Scientist: The site centres on a tyrosine in a strand of the target, a bacterial PqqD family protein. The binder is an antibody Fv, with heavy (HC) and light (LC) chains each numbered sequentially.

Target: MNASTGQLDIKFEKNPSVVTRKVAGETILVPITKSIGNEPCLYTLDDTATFLWERLDGQRTGRDLVNELALSYEVGQEQAVTDVQAFLEQLKSVELVRSL

Starting binder: VH: QVQLVQSGAEVKKPGSSVKVSCKASGGSFIKSSIGWVRQAPGQGLEWVGSVIVVVDYPNYARKFQGRVTITADKSSNIAYMELTSLRFEDTAVYYCARTRPRRITVSGIDYHDGMDVWGQGTTVTVSS VL: QSALTQPPSASGSPGQSVTISCTGTYNDIGRYNYVSWYQQHAGKVPKLMIFEVSRRPSGVPDRFSGSKSGNTASLTVSGLQAEDEADYYCSSYADGINPYVFGGGTKLTVL

A model of the two together, with the target as the first chain:
Amino acid sequence: MNASTGQLDIKFEKNPSVVTRKVAGETILVPITKSIGNEPCLYTLDDTATFLWERLDGQRTGRDLVNELALSYEVGQEQAVTDVQAFLEQLKSVELVRSL
Amino acid sequence: QVQLVQSGAEVKKPGSSVKVSCKASGGSFIKSSIGWVRQAPGQGLEWVGSVIVVVDYPNYARKFQGRVTITADKSSNIAYMELTSLRFEDTAVYYCARTRPRRITVSGIDYHDGMDVWGQGTTVTVSS
Amino acid sequence: QSALTQPPSASGSPGQSVTISCTGTYNDIGRYNYVSWYQQHAGKVPKLMIFEVSRRPSGVPDRFSGSKSGNTASLTVSGLQAEDEADYYCSSYADGINPYVFGGGTKLTVL
Repeated sequence: MNASTGQLDIKFEKNPSVVTRKVAGETILVPITKSIGNEPCLYTLDDTATFLWERLDGQRTGRDLVNELALSYEVGQEQAVTDVQAFLEQLKSVELVRSL
Repeated sequence: QVQLVQSGAEVKKPGSSVKVSCKASGGSFIKSSIGWVRQAPGQGLEWVGSVIVVVDYPNYARKFQGRVTITADKSSNIAYMELTSLRFEDTAVYYCARTRPRRITVSGIDYHDGMDVWGQGTTVTVSS
Repeated sequence: QSALTQPPSASGSPGQSVTISCTGTYNDIGRYNYVSWYQQHAGKVPKLMIFEVSRRPSGVPDRFSGSKSGNTASLTVSGLQAEDEADYYCSSYADGINPYVFGGGTKLTVL
């Protein structure tokens, strides 16, 4: 099993220390504790990233996110896999999300 | 495009307080972090603290903890730094500076800037 | 807490390359990619030259470049010009008592 396939079978959740706000239609993430990257960093999310962020609930796997992205957007399954894997890997690297 | 304009120079006595303002124009103040950096005469840059504007959440350097208060007024687009119990060694130019948020897309994180916009500086002189 | 360590001065002749180092701890430099570099001409406000170790803001010439190896970040100024004479400061988000730190600064002289 390669790392990409394994990631799709794992459940993911938002890091509980990240505060979410909406400002002028944009989603803003505020990691409040100094254990998340180097504080103080703010993040804004585009529409597709927001869609995925809102579904990081500790119940959905990477594959669930792929399926929901593909159903909600006009993207093929292969592209949706690539996108979700990149999204999850990068947000994990800055500790915005965590695997369960 | 974005400009930060600070309040004017101040001369203060030891033991008093100073409150410096930093007004933002031409950009999104609420999506910013405003940092405060000082520079004593002939010395380097020293980080004092910052505020995350959207939630009015401050961070302070340990050296200033208990003496500094950094706030943001979203309705006026003004950030403030108040320093109390002033000492001679607090004589410096105090700068405010803005940091933009990092952008997340489905394909990655796009990092924008460090402190990319600076105010003109406010000279605070502490003398008896 | 700990400042980032820079040489107090550096120099070069017009057209040459000069590299300025910035050394910190693993938690200040090595762990994350949050190093920035600022240029400050005498009597002026600082200007952001490099962020995220190696990225340039719009309008900064490509003769300014940044890199990192281990716990040491470097600013390289190639094709040195007279207007590059200034103080240069590194900074980083840090994992420790202070969430942000500056280096002590380097005075760059163009000979």

Colleague: That is target Tyr43, which the third HC loop runs alongside. All structures and effects here come from prediction, and real binding may differ.

Scientist: HC Arg102 contacts target Cys41 and Tyr43 and pairs its backbone with Leu42 and Thr44, while HC Arg103 grazes Thr44 and Asp46. Does HC Arg102Lys + HC Arg103Trp improve affinity?

Colleague: No, predicted affinity drops sharply. No reliable binding mode emerges, so the cause is unclear, though a bulky indole might disturb the strand pairing.

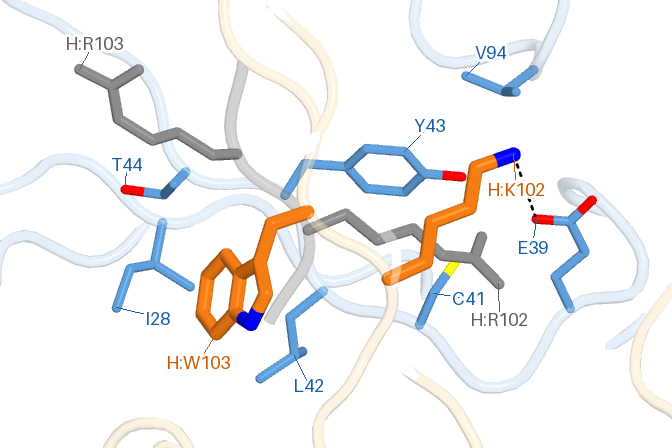
HC Arg102Lys + HC Arg103Trp near target Leu42, Tyr43 and Thr44, with old side chains gray, new ones orange and target residues blue. Each close-up shows one of several predicted models, with close polar atoms joined by dashes; the description keeps to bonds found in a majority of the models.

Scientist: HC Ser50 has no lasting contact, and LC Ala94 brushes target Asn38. Is HC Ser50Asn + LC Ala94Val better, worse or the same?

Colleague: About the same, by prediction. HC Asn50 just reaches target Pro40 and LC Val94 loses touch, probably a trade of marginal contacts.

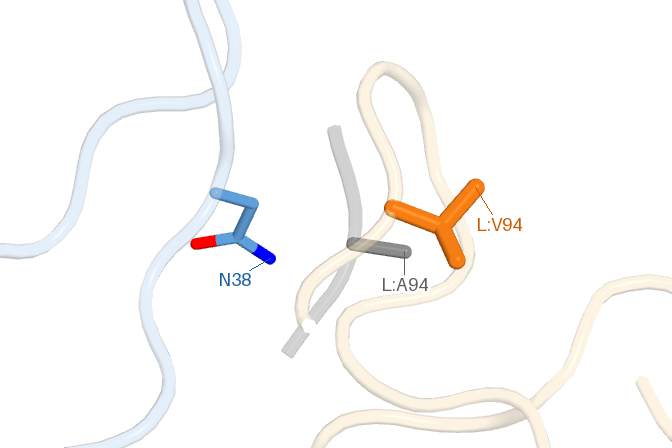
LC Ala94Val beside target Asn38.

Scientist: LC Gly96 sits clear of the target, and LC Ala94 still skims target Asn38. With LC Ala94Val + LC Gly96Ser, would binding suffer?

Colleague: No, it is expected to hold steady. Neither new residue engages the target, and HC Lys31 loses target Ile28 at no evident cost.

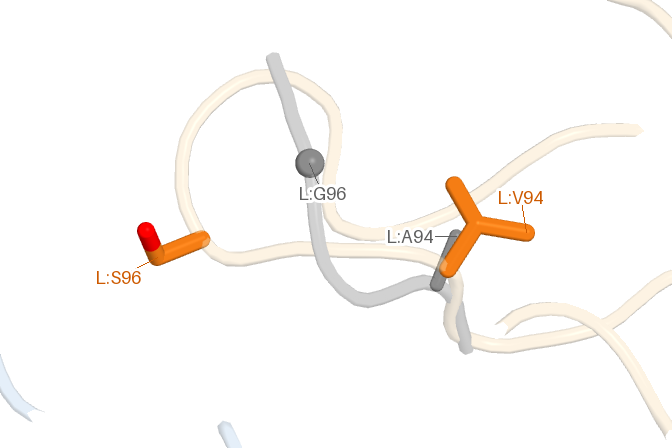
LC Ala94Val + LC Gly96Ser, with the old binder overlaid on the new pose and no target residue close enough to draw.

Scientist: HC Val55 rests against target Arg21 and Val30, while HC Ser50 is free. What does HC Ser50Ile + HC Val55Tyr do to the complex?

Colleague: It weakens the modelled complex greatly. HC Ile50 meets target Pro40, and HC Tyr55 adds Val19 and Ile32. The extra contacts don't explain the loss, although the added bulk may fit poorly.

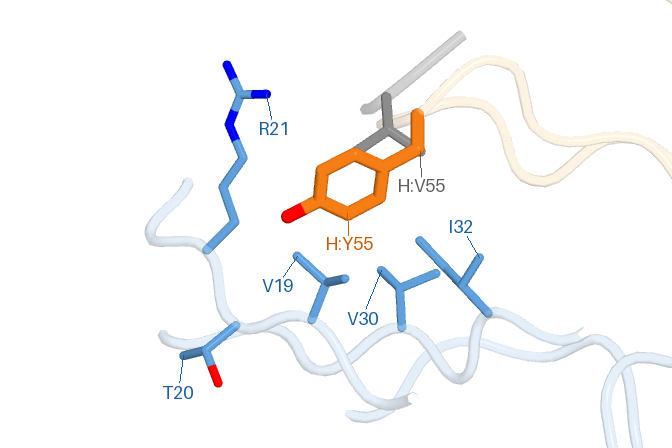
HC Val55Tyr among target Val19, Arg21, Val30 and Ile32.

Scientist: HC Thr105 touches target Asp46, and LC Tyr93 covers target Asn38, Glu39 and Pro40. Is HC Thr105His + LC Tyr93Thr neutral?

Colleague: No, it is predicted to be beneficial, and becomes the parent sequence. HC His105 hydrogen-bonds to target Asp46, while LC Thr93 only grazes Gly37 and Asn38. A donor suits that carboxylate, but either substitution could be responsible.

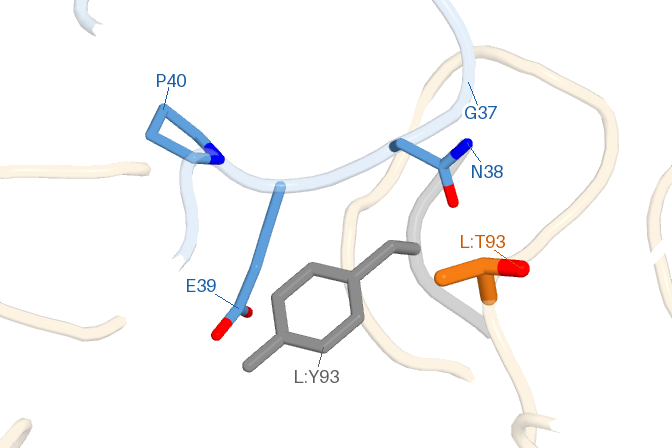
LC Tyr93Thr by the target loop from Gly37 to Pro40.

Scientist: HC Pro101 lies against target Leu42, Tyr43 and Thr44, and LC Gly96 now brushes target Gly37. Does HC Pro101Asn + LC Gly96Pro raise affinity?

Colleague: No, computed affinity falls. HC Asn101 lets go of target Tyr43, and LC Pro96 makes no steady contact. Removing one proline and adding another could reshape either loop.

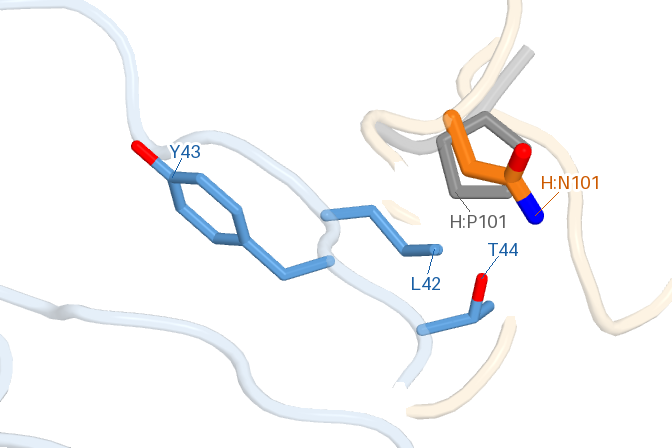
HC Pro101Asn against target Leu42, Tyr43 and Thr44.

Scientist: Neither HC Ser50 nor LC Asn98 holds the target. How does HC Ser50Tyr + LC Asn98Ile compare with the parent sequence?

Colleague: Worse, in the prediction. Both graze target Glu39, HC Tyr50 also skims Pro40, and LC Tyr32 loses Asn38. Greasy bulk may be unwelcome beside that acid.

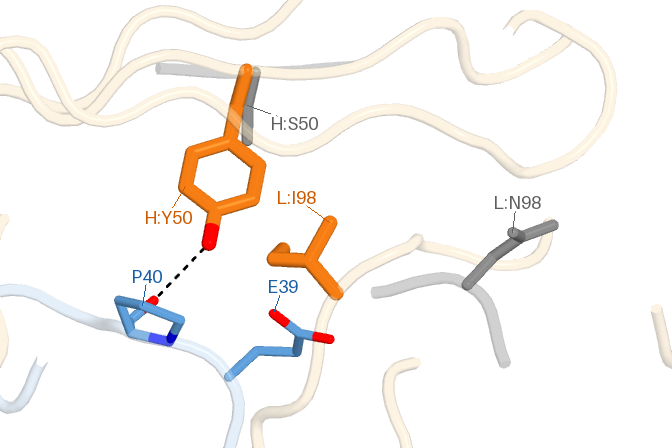
HC Ser50Tyr + LC Asn98Ile near target Glu39 and Pro40, with the old binder overlaid on the new pose.

Scientist: HC Ile30 touches target Val23, and HC Pro101 spans target Leu42 to Thr44. Would HC Ile30Trp + HC Pro101Asn hurt binding?

Colleague: Yes, predicted binding suffers badly. HC Trp30 spreads onto target Ala24, Glu26 and Ile28, while HC Lys31 loses Val23 and Ile28, perhaps crowded out. HC Asn101 again misses target Tyr43.

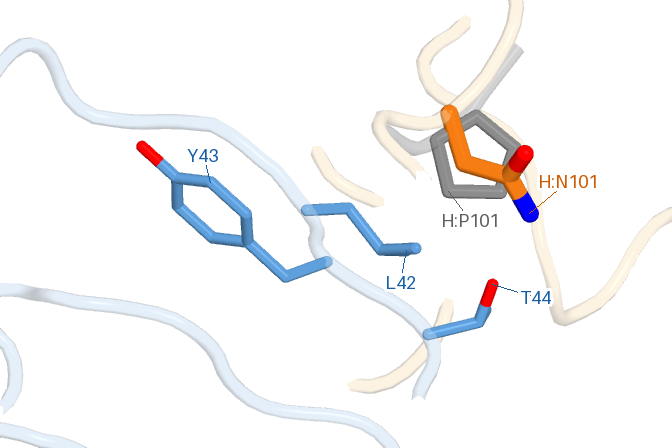
HC Pro101Asn beside target Leu42, Tyr43 and Thr44.

Scientist: HC Ile109 contacts target Tyr43, Gln90 and Val94, with a backbone hydrogen bond to Gln90. With HC Pro101 on the same strand as before, what does HC Pro101Leu + HC Ile109Asp do?

Colleague: It weakens predicted binding severely, leaving no dependable pose. A charge against that largely nonpolar patch is plausibly costly, but the proline goes too.

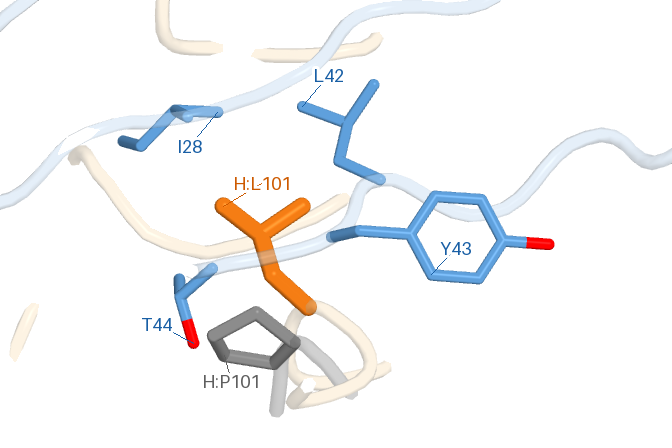
HC Pro101Leu near target Ile28, Leu42, Tyr43 and Thr44.

Scientist: HC Val106 sits against target Thr48 and Asp83, and LC Thr93 skims target Gly37 and Asn38. Is HC Val106Gly + LC Thr93Tyr neutral?

Colleague: No, it is modelled as detrimental. HC Gly106 only brushes the target helices, and the restored LC tyrosine meets target Pro40. Glycine may leave a gap, though the reversion could also matter.

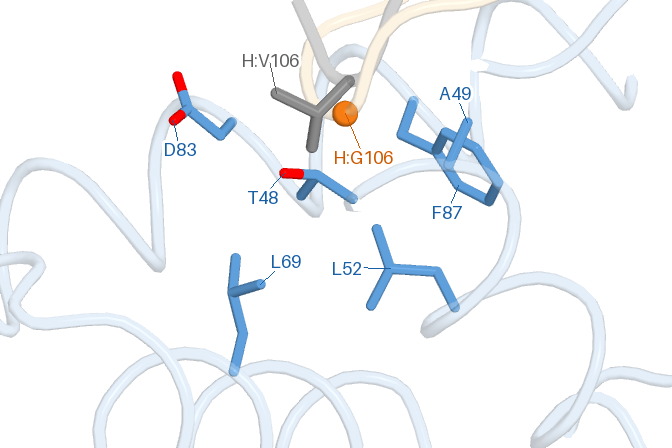
HC Val106Gly among target Thr48, Ala49, Leu52, Asp83 and Phe87.

Scientist: HC Arg102 still contacts target Cys41 and hydrogen-bonds to Tyr43. Does HC Arg102Asn alone improve affinity?

Colleague: Yes, predicted affinity improves, and the substitution joins the parent sequence. HC Asn102 gives up those two interactions but still lies against target Tyr43 and pairs with the Leu42 and Thr44 backbone. HC Arg103 gains contact with target Thr44 and a hydrogen bond to the Leu45 backbone. A compact, neutral polar side chain may let the loop settle better.

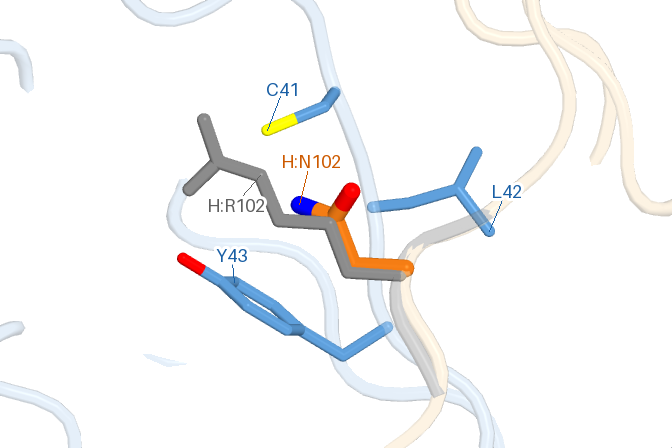
HC Arg102Asn alongside target Cys41, Leu42 and Tyr43.

Scientist: HC Val106 now touches target Thr48, Asp83 and Phe87, with a backbone hydrogen bond to Phe87. Is HC Val106Thr better, worse or the same?

Colleague: Much the same, as computed, so valine stays. HC Thr106 keeps only target Thr48. Its similar branched shape may suffice.

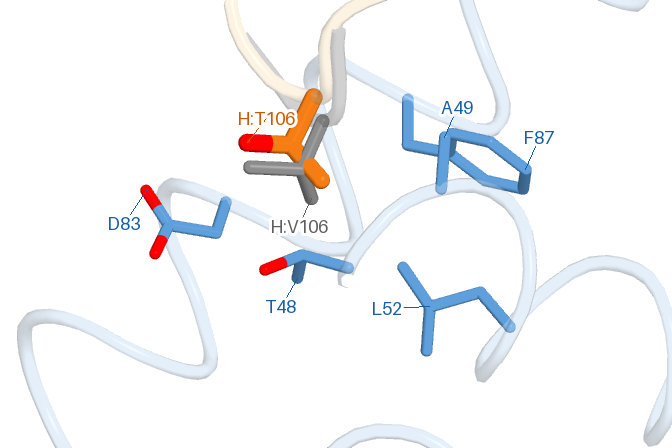
HC Val106Thr near target Thr48, Asp83 and Phe87.

Scientist: HC Ile30 meets target Val23, and HC Pro101 now meets Leu42 and Thr44. Would binding suffer with HC Ile30Leu + HC Pro101Thr?

Colleague: Yes, the predicted loss is large. Both keep their partners, and only HC Val54 loses target Ile28, so contacts explain little. Every round replacing this proline fares worse, suggesting its rigidity matters, though it never changes alone.

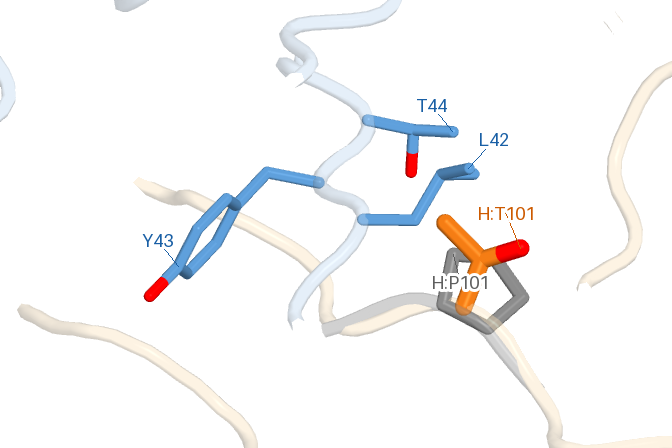
HC Pro101Thr against target Leu42, Tyr43 and Thr44.

Scientist: LC Tyr32 grazes target Ile36, and LC Thr93 now touches target Glu39. What does LC Tyr32Arg + LC Thr93Arg do to the complex?

Colleague: It strengthens the predicted complex, and both enter the parent sequence. LC Arg32 hydrogen-bonds to the backbone of target Ser93, while LC Arg93 forms a salt bridge with target Glu39 and contacts Cys41. HC Ser33 and HC Ser50 also gain hydrogen bonds to Glu39, and HC Asn59 to the Asn38 backbone. This network probably anchors the target loop, though the arginines' shares can't be separated.

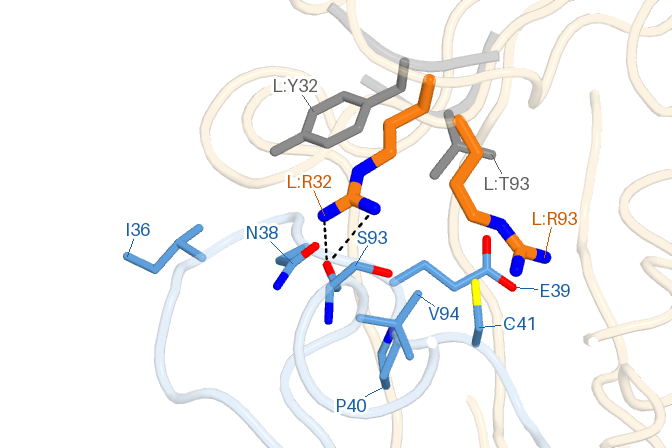
LC Tyr32Arg + LC Thr93Arg near target Glu39, Cys41 and Ser93.

Scientist: HC Asn102 lies against target Tyr43 and pairs with Leu42 and Thr44. Is HC Asn102Ile neutral?

Colleague: No, it is predicted to be highly detrimental. HC Ile102 keeps those contacts and adds target Cys41, but the HC hydrogen bonds to Glu39 and Asn38 vanish. A branched, nonpolar side chain may shift that neighbouring loop.

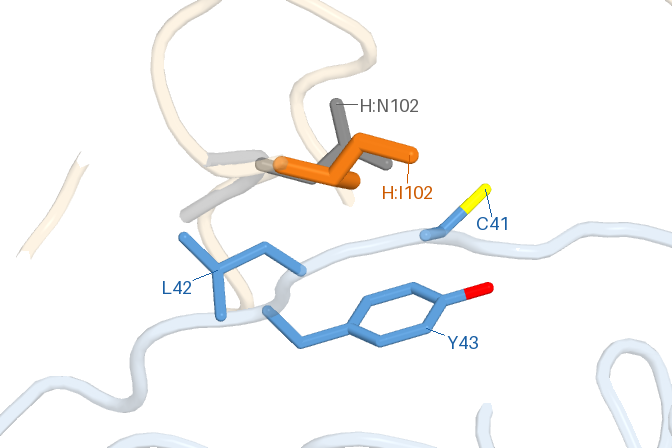
HC Asn102Ile alongside target Cys41, Leu42 and Tyr43.

Scientist: HC Ser33 hydrogen-bonds to target Glu39, and HC Asn102 holds the strand at Tyr43. Does HC Ser33Ala + HC Asn102Asp improve affinity?

Colleague: No, expected affinity drops. HC Asp102 keeps the strand contacts, but HC Ala33 merely brushes target Leu42, and the hydrogen bonds from HC Ser50 and HC Asn59 go too. The missing hydroxyl or the added negative charge could each unsettle target Glu39.

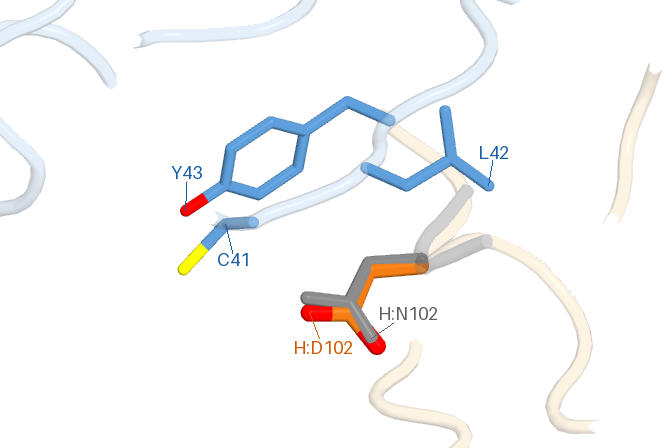
HC Ser33Ala + HC Asn102Asp, shown at HC position 102 beside target Cys41, Leu42 and Tyr43.

Scientist: Which design comes out best overall?

Colleague: The one carrying HC Arg102Asn + HC Thr105His + LC Tyr32Arg + LC Tyr93Arg, predicted to bind far better than the start, with a confidently modelled interface.

Final binder: VH: QVQLVQSGAEVKKPGSSVKVSCKASGGSFIKSSIGWVRQAPGQGLEWVGSVIVVVDYPNYARKFQGRVTITADKSSNIAYMELTSLRFEDTAVYYCARTRPNRIHVSGIDYHDGMDVWGQGTTVTVSS VL: QSALTQPPSASGSPGQSVTISCTGTYNDIGRRNYVSWYQQHAGKVPKLMIFEVSRRPSGVPDRFSGSKSGNTASLTVSGLQAEDEADYYCSSRADGINPYVFGGGTKLTVL

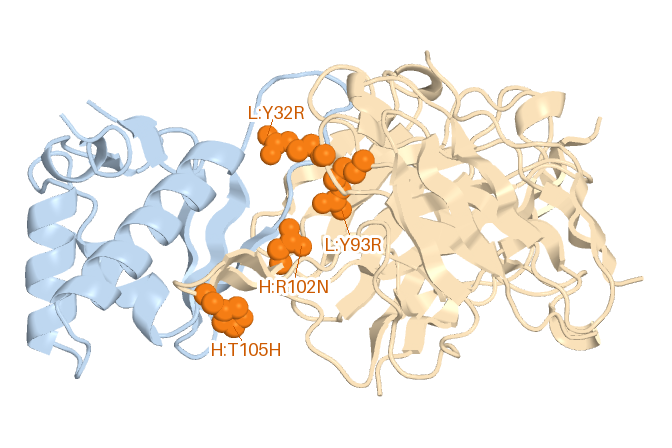
The whole final complex, with the target pale blue, the binder pale orange and side chains that differ from the start as orange spheres.

Scientist: So what does this target want from a binder?

Colleague: The predictions favor backbone pairing along target Leu42 to Asp46, with proline at HC 101 and a small, neutral amide at HC 102. Nonpolar HC Ile104 and HC Ile109 cover target Tyr43 and the nearby helix, and valine or threonine suits HC 106. Modest aliphatic residues at HC 30, 52 and 55 meet target Val23, Val30 and Leu42.

The target's acids are best met by donors and positive charges: HC His105 for Asp46, HC Lys31 and HC Arg103 for Glu26, and LC Arg93 with HC Ser33 and HC Ser50 for Glu39. LC Arg32 adds a hydrogen bond to the target backbone.

The predictions argue against isoleucine at HC 102 and, from paired substitutions only, against replacing HC Pro101, adding bulk at HC 30, 50 or 55, glycine at HC 106, and acids at HC 102 or 109.